Shaping a minibinder against PtsN

A methionine on one helix of the target lies beside a hydrophobic strip bordered by acidic side chains, and this is the site the binder covers. The target is the PTS IIA-like nitrogen-regulatory protein PtsN from Sebaldella, possibly a single domain of it. All structures and binding outcomes here are computed, and none has been tested by experiment.

Target sequence: MSNLYSERLIAVNLEADSKDSAIEQLICMLDKENRINSLSEFRDSIYERENESTTEVGEYTAIPHGRSETVIENSVCIATLKKPVIWNFETKEEIDIIFMLAVKKDSSDTHIEILSELASKIMEEDFISNIKNSDSKNEIYKIITEKEDSK

Starting binder sequence: SEKRERRKNLLMKQAELLIPLAKELGMGKLAEIIQAIYDQADDPKMDYAKTMGEVEQIVKDYLQ

Predicted complex (target, then binder):
């Protein structure tokens, strides 16, 4: 069964001293869980996109993403950072929450669907604060996979 | 207010991510819809959170 989200792809209070360190650590998590088959190729796809325009979206949150032949299974890797890092060096904008999207090359529909869903969730009043204040991978997993259709 | 201005900025930044992706994927009509929302972000009546939920639904309907 395909698992877009997984507790094994969530890091709470990740220690990273830079944007590059944070990106590398999340890519390593994807590799460890067999979500990509080439670290270097996936890294290149993330930076190809990030170098066009950085992916900070507000609320100290960034959504780095890569659609690549090296992606074995569509995945979202999530981290809260122990300390904010600068994500945009021109504006000095800092982030402490990362949603890294790994999308299979032939999954274009999934790519924009995931991104639009995350965009909508980030706009919700409590979504980011609930994630930021979470103590565990299980809590974050529940927040990101919970559907709120009764409201 | 400061809260409303932050939500406007969130909507605009998220549209800036979605528009180029939609164009790259050949979804030009979708990109036009999202662009129109982006162009109207100064509308004092716009509910930014509701609008982004509507964008999510439009994406789902487009992919159906």
């Amino acid at each position: 069964m395909s698992n877009l989200y997984s507790e094994r792809l969530i890091a709470v209070n990740l220690e990273a001293d830079s944007k590059d360190s944070a990106i590398e650590q999340l890519i390593c998590m994807l590799d460890k869980e067999n979500r990509i088959n080439s670290l270097s190729e996936f890294r290149d796809s993330i930076y190809e996109r990030e170098n066009e325009s950085t992916t900070e979206v507000g609320e100290y949150t960034a959504i780095p993403h890569g659609r690549s032949e090296t992606v074995i299974e569509n995945s979202v890797c999530i981290a809260t950072l122990k300390k904010p890092v600068i994500w945009n060096f021109e504006t000095k904008e800092e982030i402490d929450i990362i949603f890294m999207l790994a999308v299979k090359k032939d999954s274009s529909d999934t790519h924009i669907e995931i991104l639009s869903e995350l965009a909508s969730k980030i706009m919700e009043e409590d979504f980011i604060s609930n994630i930021k204040n979470s103590d565990s991978k299980n809590e974050i997993y529940k927040i990101i996979t919970e559907k709120e259709d009764s409201k | 207010s400061e809260k409303r201005e932050r939500r406007k900025n969130l909507l605009m930044k998220q549209a800036e991510l979605l528009i180029p992706l939609a164009k790259e994927l050949g979804m030009g009509k979708l990109a036009e819809i999202i662009q129109a929302i982006y162009d109207q972000a100064d509308d004092p009546k716009m509910d930014y959170a509701k609008t982004m939920g509507e964008v999510e639904q439009i994406v789902k309907d487009y992919l159906q």

The 64-residue binder meets the methionine, target Met123, and its surroundings mainly through its first and third helices. Each mutant is made from, and compared with, the current lead, initially the starting design.

Problem: Would I regret ordering Lys13 to Leu in the binder's first helix together with Leu63 to Gln in its third?

Solution: Probably; predicted binding gets far worse, and the lead stays. Binder Lys13 forms salt bridges with target Glu56 and Glu93 and touches Val57, whereas leucine meets only target Ile63. Binder Gln63 stays against target Asp109 and adds a hydrogen bond to its backbone. Losing the salt bridges is a plausible cause, but neither substitution is tested alone.

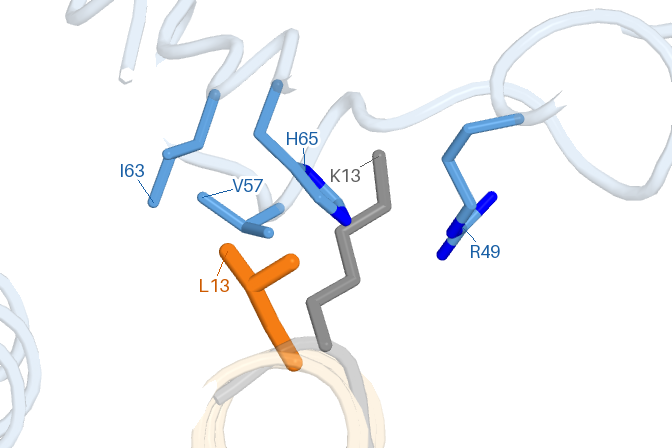
Lys13 to Leu near target Val57 and Ile63, with the old binder laid onto the new pose, the old side chain gray, the new one orange and target residues blue. Each close-up shows one of several predicted models, with close polar atoms joined by dashes; some don't hold up in repeat predictions, and the text doesn't count them.

Problem: If binder Leu25, late in the first helix, became Arg, would the mutant lose grip on the target?

Solution: No, its predicted grip tightens, and it becomes the current lead. Leucine rests against target Ser108 and Ile112. Arginine keeps Ser108 and trades Ile112 for a salt bridge with Asp109, suggesting that this end of the site suits a long, charged side chain. Binder Leu10 and Leu11 also gain hydrophobic contacts.

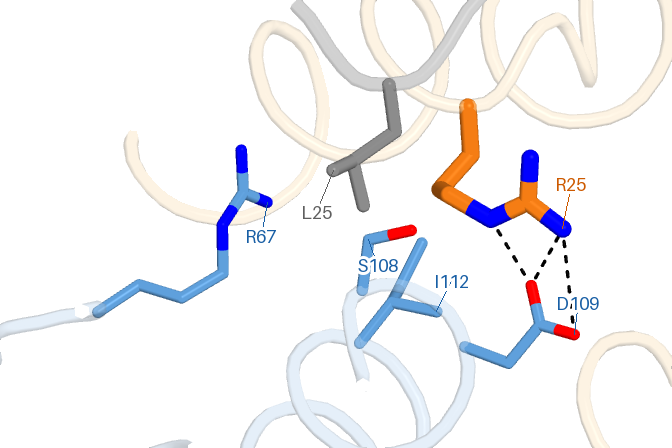
Leu25 to Arg beside target Arg67, Ser108, Asp109 and Ile112.

Problem: What does Tyr48 to Phe, in the binder's third helix, do to binding?

Solution: It leaves predicted binding about unchanged and is not kept. Either ring lies against target Met123, so the hydroxyl appears dispensable.

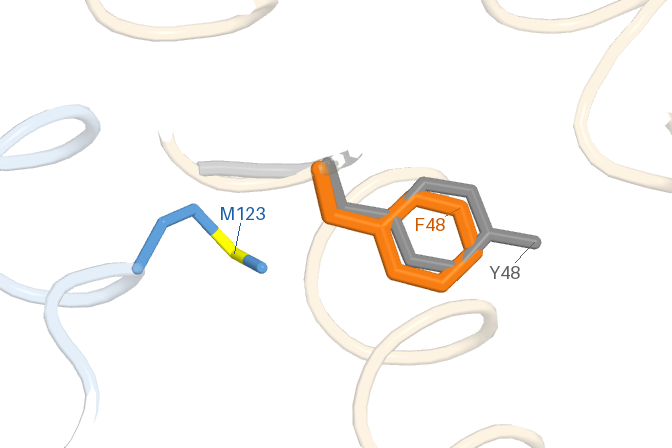
Tyr48 to Phe beside target Met123.

Problem: Does Leu10 to Met, in the binder's first helix, disrupt association with the target?

Solution: Yes, modelled association is weaker, so Leu10 stays. Leucine touches target Val57, Gly58, Glu59, Ile122 and Met123. Methionine misses Val57, and neighboring binder residues lose some contacts too. Branched leucine may fit this patch more snugly than a flexible, unbranched chain.

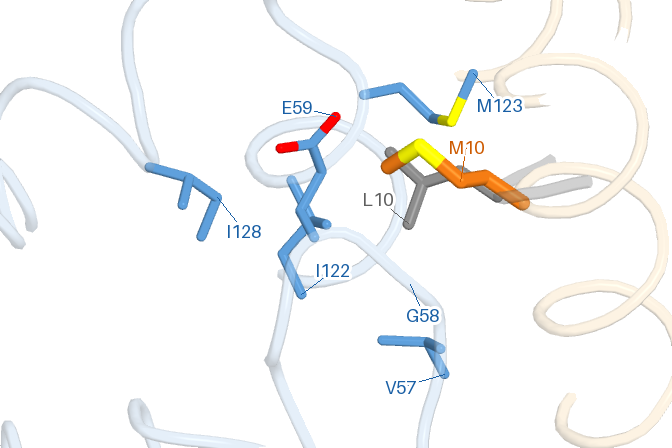
Leu10 to Met among target Val57, Gly58, Glu59, Ile122 and Met123.

Problem: What affinity change is expected for Val59 to Ile in the binder's third helix?

Solution: A predicted decrease, so the lead is retained. Valine meets target Ile112, Glu113 and Ser116, but isoleucine keeps only Ile112. The extra carbon may be awkward to accommodate against this helix.

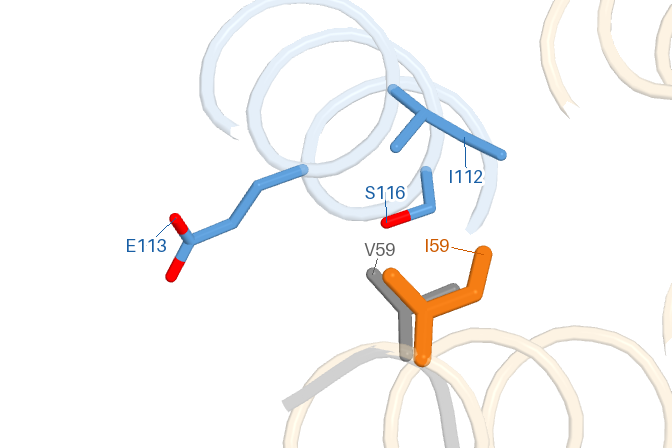
Val59 to Ile near target Ile112, Glu113 and Ser116.

Problem: Would I regret ordering Tyr48 to Val in the binder's third helix?

Solution: Probably; predicted binding is far worse, and Tyr48 stays. Tyrosine contacts target Met123, while the valine mutant cannot be placed reliably on the target. Since phenylalanine is tolerated, a large ring seems useful here, either to cover the methionine or to support the binder's fold.

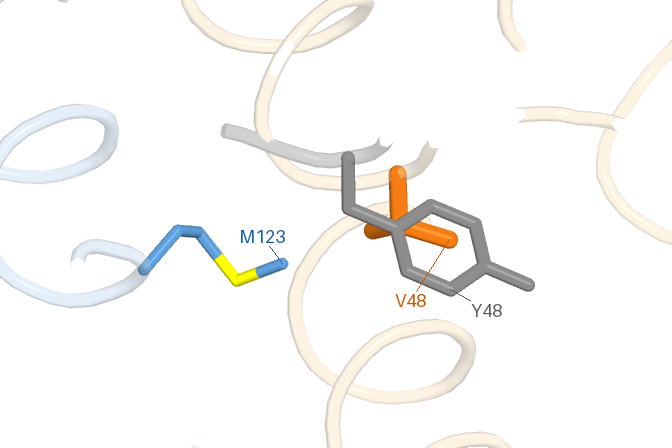
Tyr48 to Val with target Met123.

Problem: Would a mutant with Gln14 to Leu, midway along the binder's first helix, lose grip?

Solution: No, its predicted grip stays about the same, and the lead is unchanged. Both residues touch target Val57, Ala119 and Ile122. Leucine gives up a hydrogen bond to the Ala119 backbone and reaches Met123 instead, so the loss and gain may cancel.

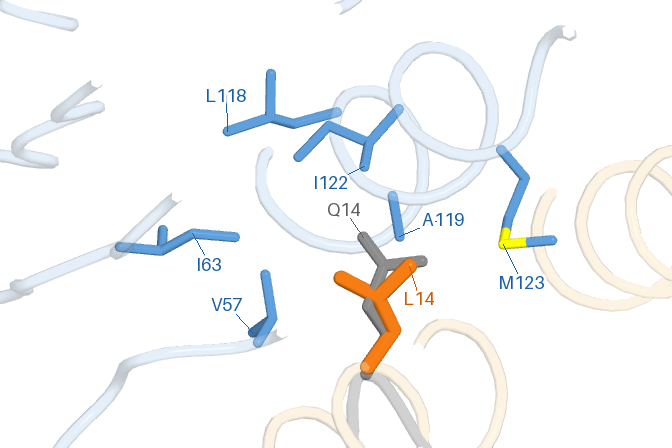
Gln14 to Leu among target Val57, Ala119, Ile122 and Met123.

Problem: How does Met27 to Gly, in the loop after the binder's first helix, affect binding?

Solution: It greatly impairs predicted binding and is dropped. Methionine lies against target Ile112, whereas glycine makes no lasting contact. Removing the side chain probably uncovers hydrophobic surface and may also loosen the loop.

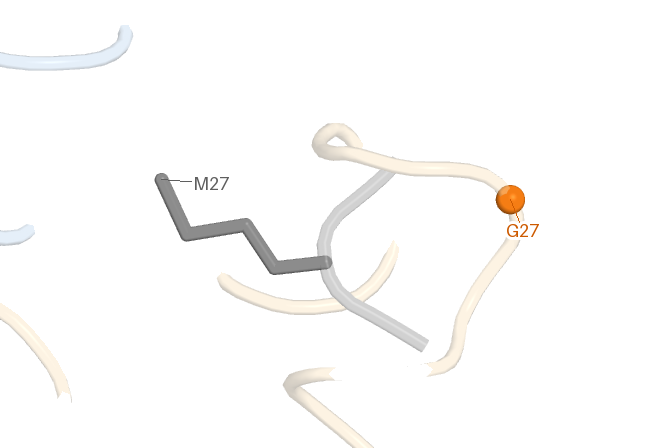
Met27 to Gly, with the old binder laid onto the new pose and no target residue near enough to draw.

Problem: Does Arg25 to Asn, in the binder's first helix, disrupt association?

Solution: Yes, severely in the prediction, so Arg25 stays. Asparagine still touches target Ser108 and forms a hydrogen bond to Arg67, but loses the salt bridge with Asp109. The contacts that binder Leu10 and Leu11 gained with arginine also vanish. Polarity alone seems insufficient, and length or charge may be what matters.

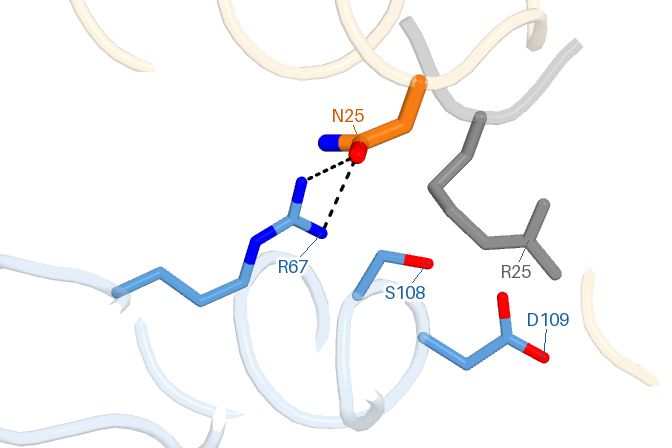
Arg25 to Asn near target Arg67, Ser108 and Asp109.

Problem: How is affinity expected to change with Leu17 to Phe in the binder's first helix?

Solution: A large decrease is predicted, and Leu17 stays. Leucine sits against target Ile63 and Leu115, whereas the mutant has no dependable bound arrangement. The rigid ring may be too bulky, though there are no reliable new contacts to confirm this.

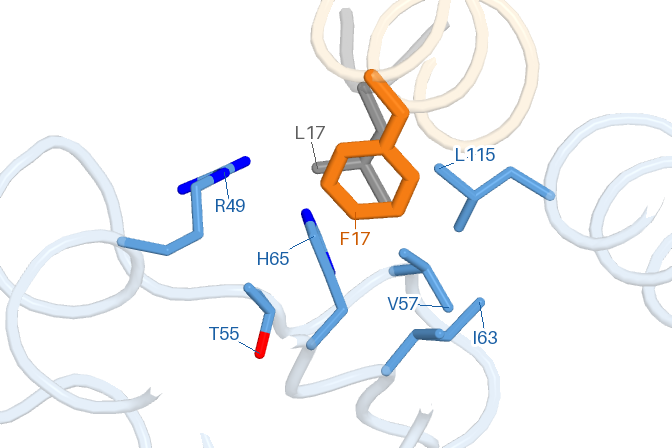
Leu17 to Phe near target Val57, Ile63, His65 and Leu115.

Problem: Would I regret ordering Leu10 to Phe in the binder's first helix along with Gly53 to Arg in its third?

Solution: Probably; predicted binding falls sharply, and neither is kept. Phenylalanine retains target Val57, Ile122 and Met123 but loses Gly58 and Glu59. Binder Gly53 only grazes target Ser120, while arginine forms a salt bridge with Glu124. Binder Gln14 also loses its hydrogen bond to the target backbone. Either larger side chain could be disturbing the fit.

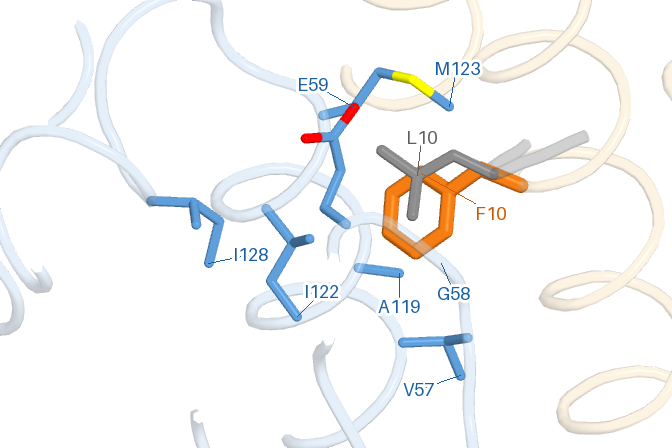
Leu10 to Phe among target Val57, Gly58, Glu59, Ile122 and Met123.

Problem: Would Leu18 to Ser, in the binder's first helix, cost the mutant its grip?

Solution: Yes, its predicted grip loosens greatly, so the lead stands. Leucine covers target Leu115 and Ser116, and with serine the model finds no convincing placement. A small polar residue probably leaves a gap in the hydrophobic center.

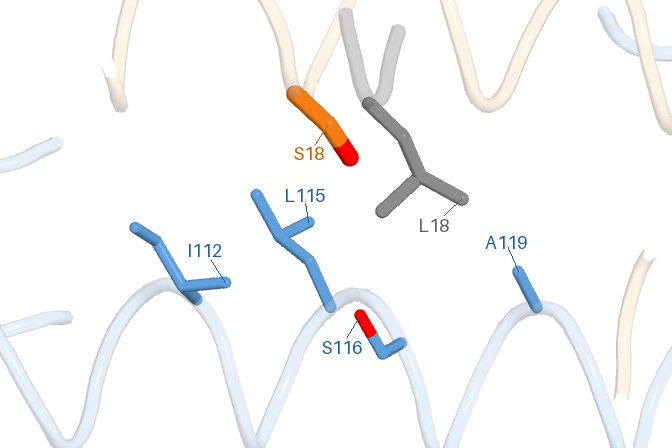
Leu18 to Ser near target Ile112, Leu115, Ser116 and Ala119.

Problem: What does Glu56 to Tyr, in the binder's third helix, do to binding?

Solution: It enhances predicted binding and gives a new lead. Glutamate hydrogen-bonds to target Ser120 but sits close to the like charge of Glu117. Tyrosine gives up Ser120 while staying against Ser116 and Glu117. Relief of repulsion may outweigh the lost hydrogen bond.

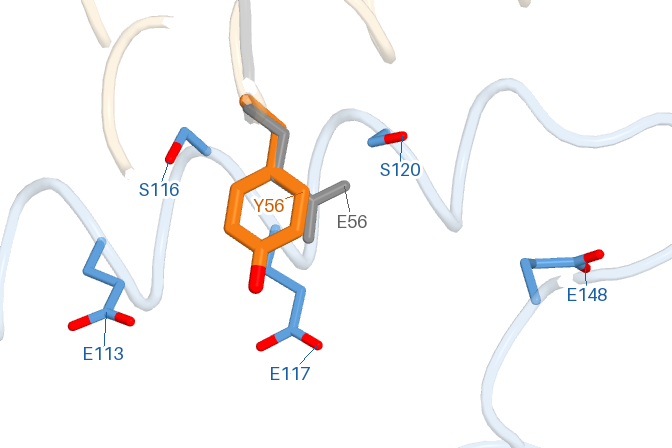
Glu56 to Tyr near target Ser116, Glu117 and Ser120.

Problem: Do Leu11 to Phe and Gln14 to Leu, together in the binder's first helix, disrupt association?

Solution: No, modelled association is promoted, and this mutant becomes the current lead. Phenylalanine keeps leucine's contact with target Met123, and binder Leu14 again exchanges a backbone hydrogen bond for contact with that methionine. Binder Arg7 also gains a salt bridge with target Glu125. Fuller burial of Met123 may explain the gain. Leu14 alone made little difference in an earlier lead, but Phe11 is never tested alone, so the credit belongs to the pair.

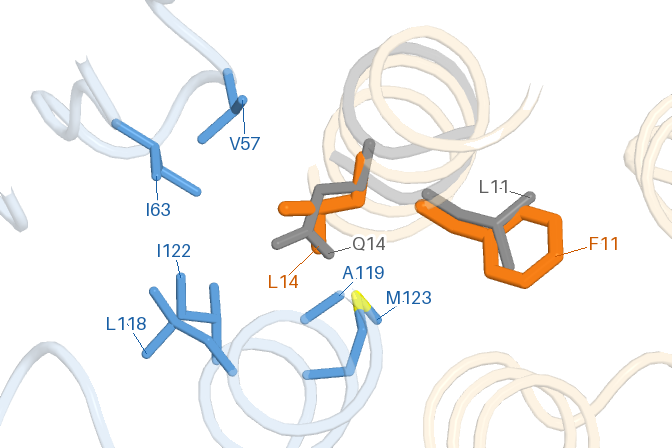
Leu11 to Phe and Gln14 to Leu near target Val57, Ala119, Ile122 and Met123.

Problem: What affinity change is expected for Tyr56 to Ala in the binder's third helix?

Solution: None to speak of is predicted, and Tyr56 stays. Alanine keeps target Ser116 and loses Glu117, which now pairs with binder Lys60. The earlier gain at this position therefore probably owes more to removing the negative charge than to adding a ring.

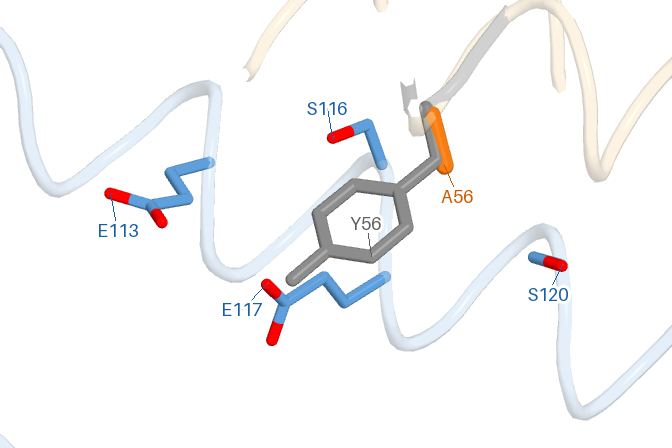
Tyr56 to Ala near target Ser116, Glu117 and Ser120.

Problem: Would I regret ordering Lys3 to Arg at the start of the binder's first helix?

Solution: Not really; predicted binding is about the same, and the lead keeps Lys3. Both side chains form a salt bridge with target Glu125, so either positive group appears to serve.

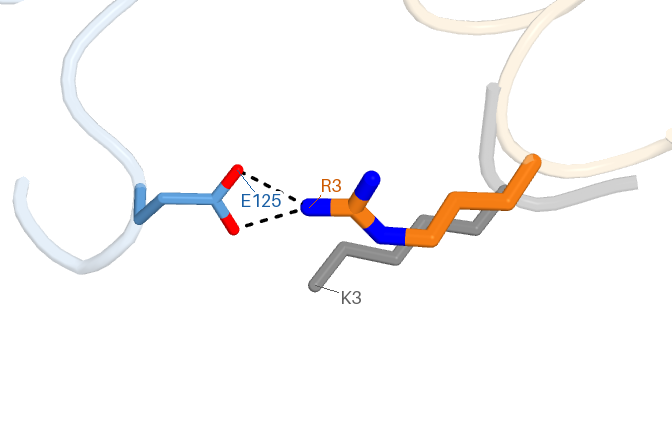
Lys3 to Arg beside target Glu125.

Problem: If binder Arg7, early in the first helix, became Tyr, would the mutant lose grip?

Solution: No, its predicted grip is much the same, and Arg7 stays. Tyrosine still touches target Met123 but loses arginine's hydrogen bond to that residue's backbone and its salt bridge with Glu125. These polar links may contribute little, perhaps because water competes for them.

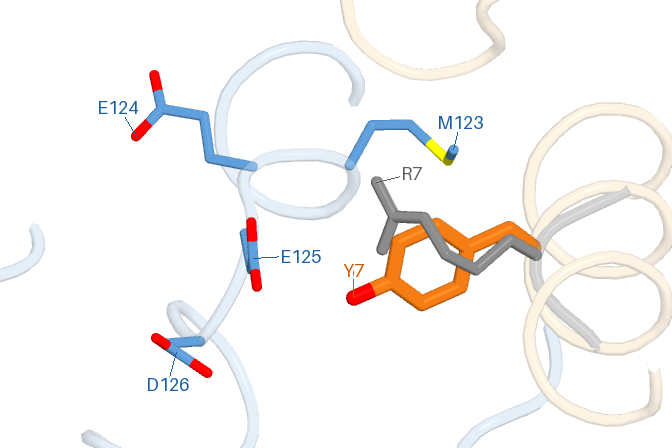
Arg7 to Tyr near target Met123 and Glu125.

Problem: What does Leu18 to Ser do to binding now that the binder carries Phe11, Leu14 and Tyr56?

Solution: It impairs predicted binding, less drastically than before, and is not kept. Leucine's contacts with target Leu115 and Ser116 give way to a faint brush with Ile112 and Leu115. Binder Leu21 now reaches target Leu115, which may partly compensate.

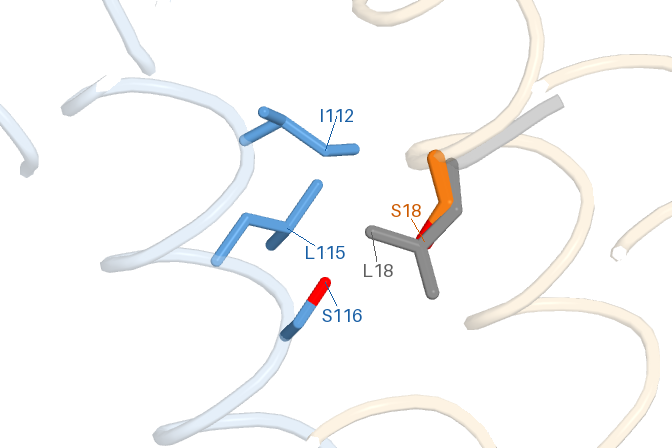
Leu18 to Ser beside target Ile112, Leu115 and Ser116.

The best design overall carries Leu11 to Phe, Gln14 to Leu, Leu25 to Arg and Glu56 to Tyr. It is predicted to bind far better than the starting design, and its interface is modelled with confidence.

Final binder sequence: SEKRERRKNLFMKLAELLIPLAKERGMGKLAEIIQAIYDQADDPKMDYAKTMGEVYQIVKDYLQ

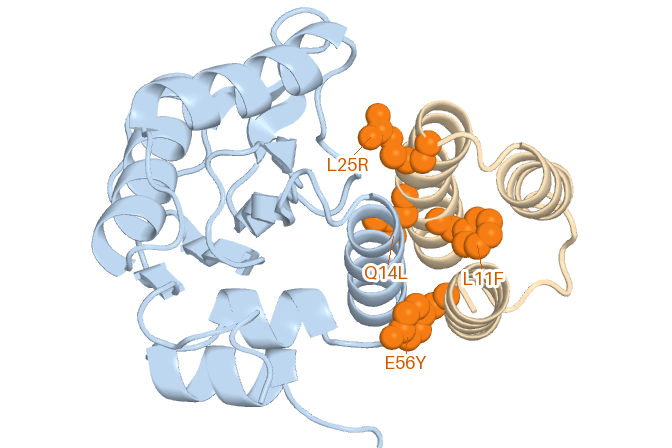
The final complex, with the target pale blue, the binder pale orange and side chains that differ from the start as orange spheres.

Against this target, the predictions favor a closely fitted hydrophobic center. Binder Leu10, Leu17 and Leu18 cover the surface formed by target Val57, Ile63, Leu115 and Ile122. Target Met123 is best surrounded by the Phe11 and Leu14 pair, with an aromatic ring retained at binder position 48. Near target Ile112, binder Met27 and the compact Val59 are preferred.

At the edges, the predictions favor a neutral residue at binder position 56, facing target Glu117, and arginine at position 25. In the final model that arginine lies against target Ser108 and the like-charged Arg67 without its Asp109 salt bridge, so the reason for its benefit remains uncertain. Binder positions 3 and 7 tolerate the changes tried. The models argue against shrinking binder residues 18, 25, 27 or 48, enlarging 17 or 59, replacing Leu10 with methionine, or placing an acid beside target Glu117.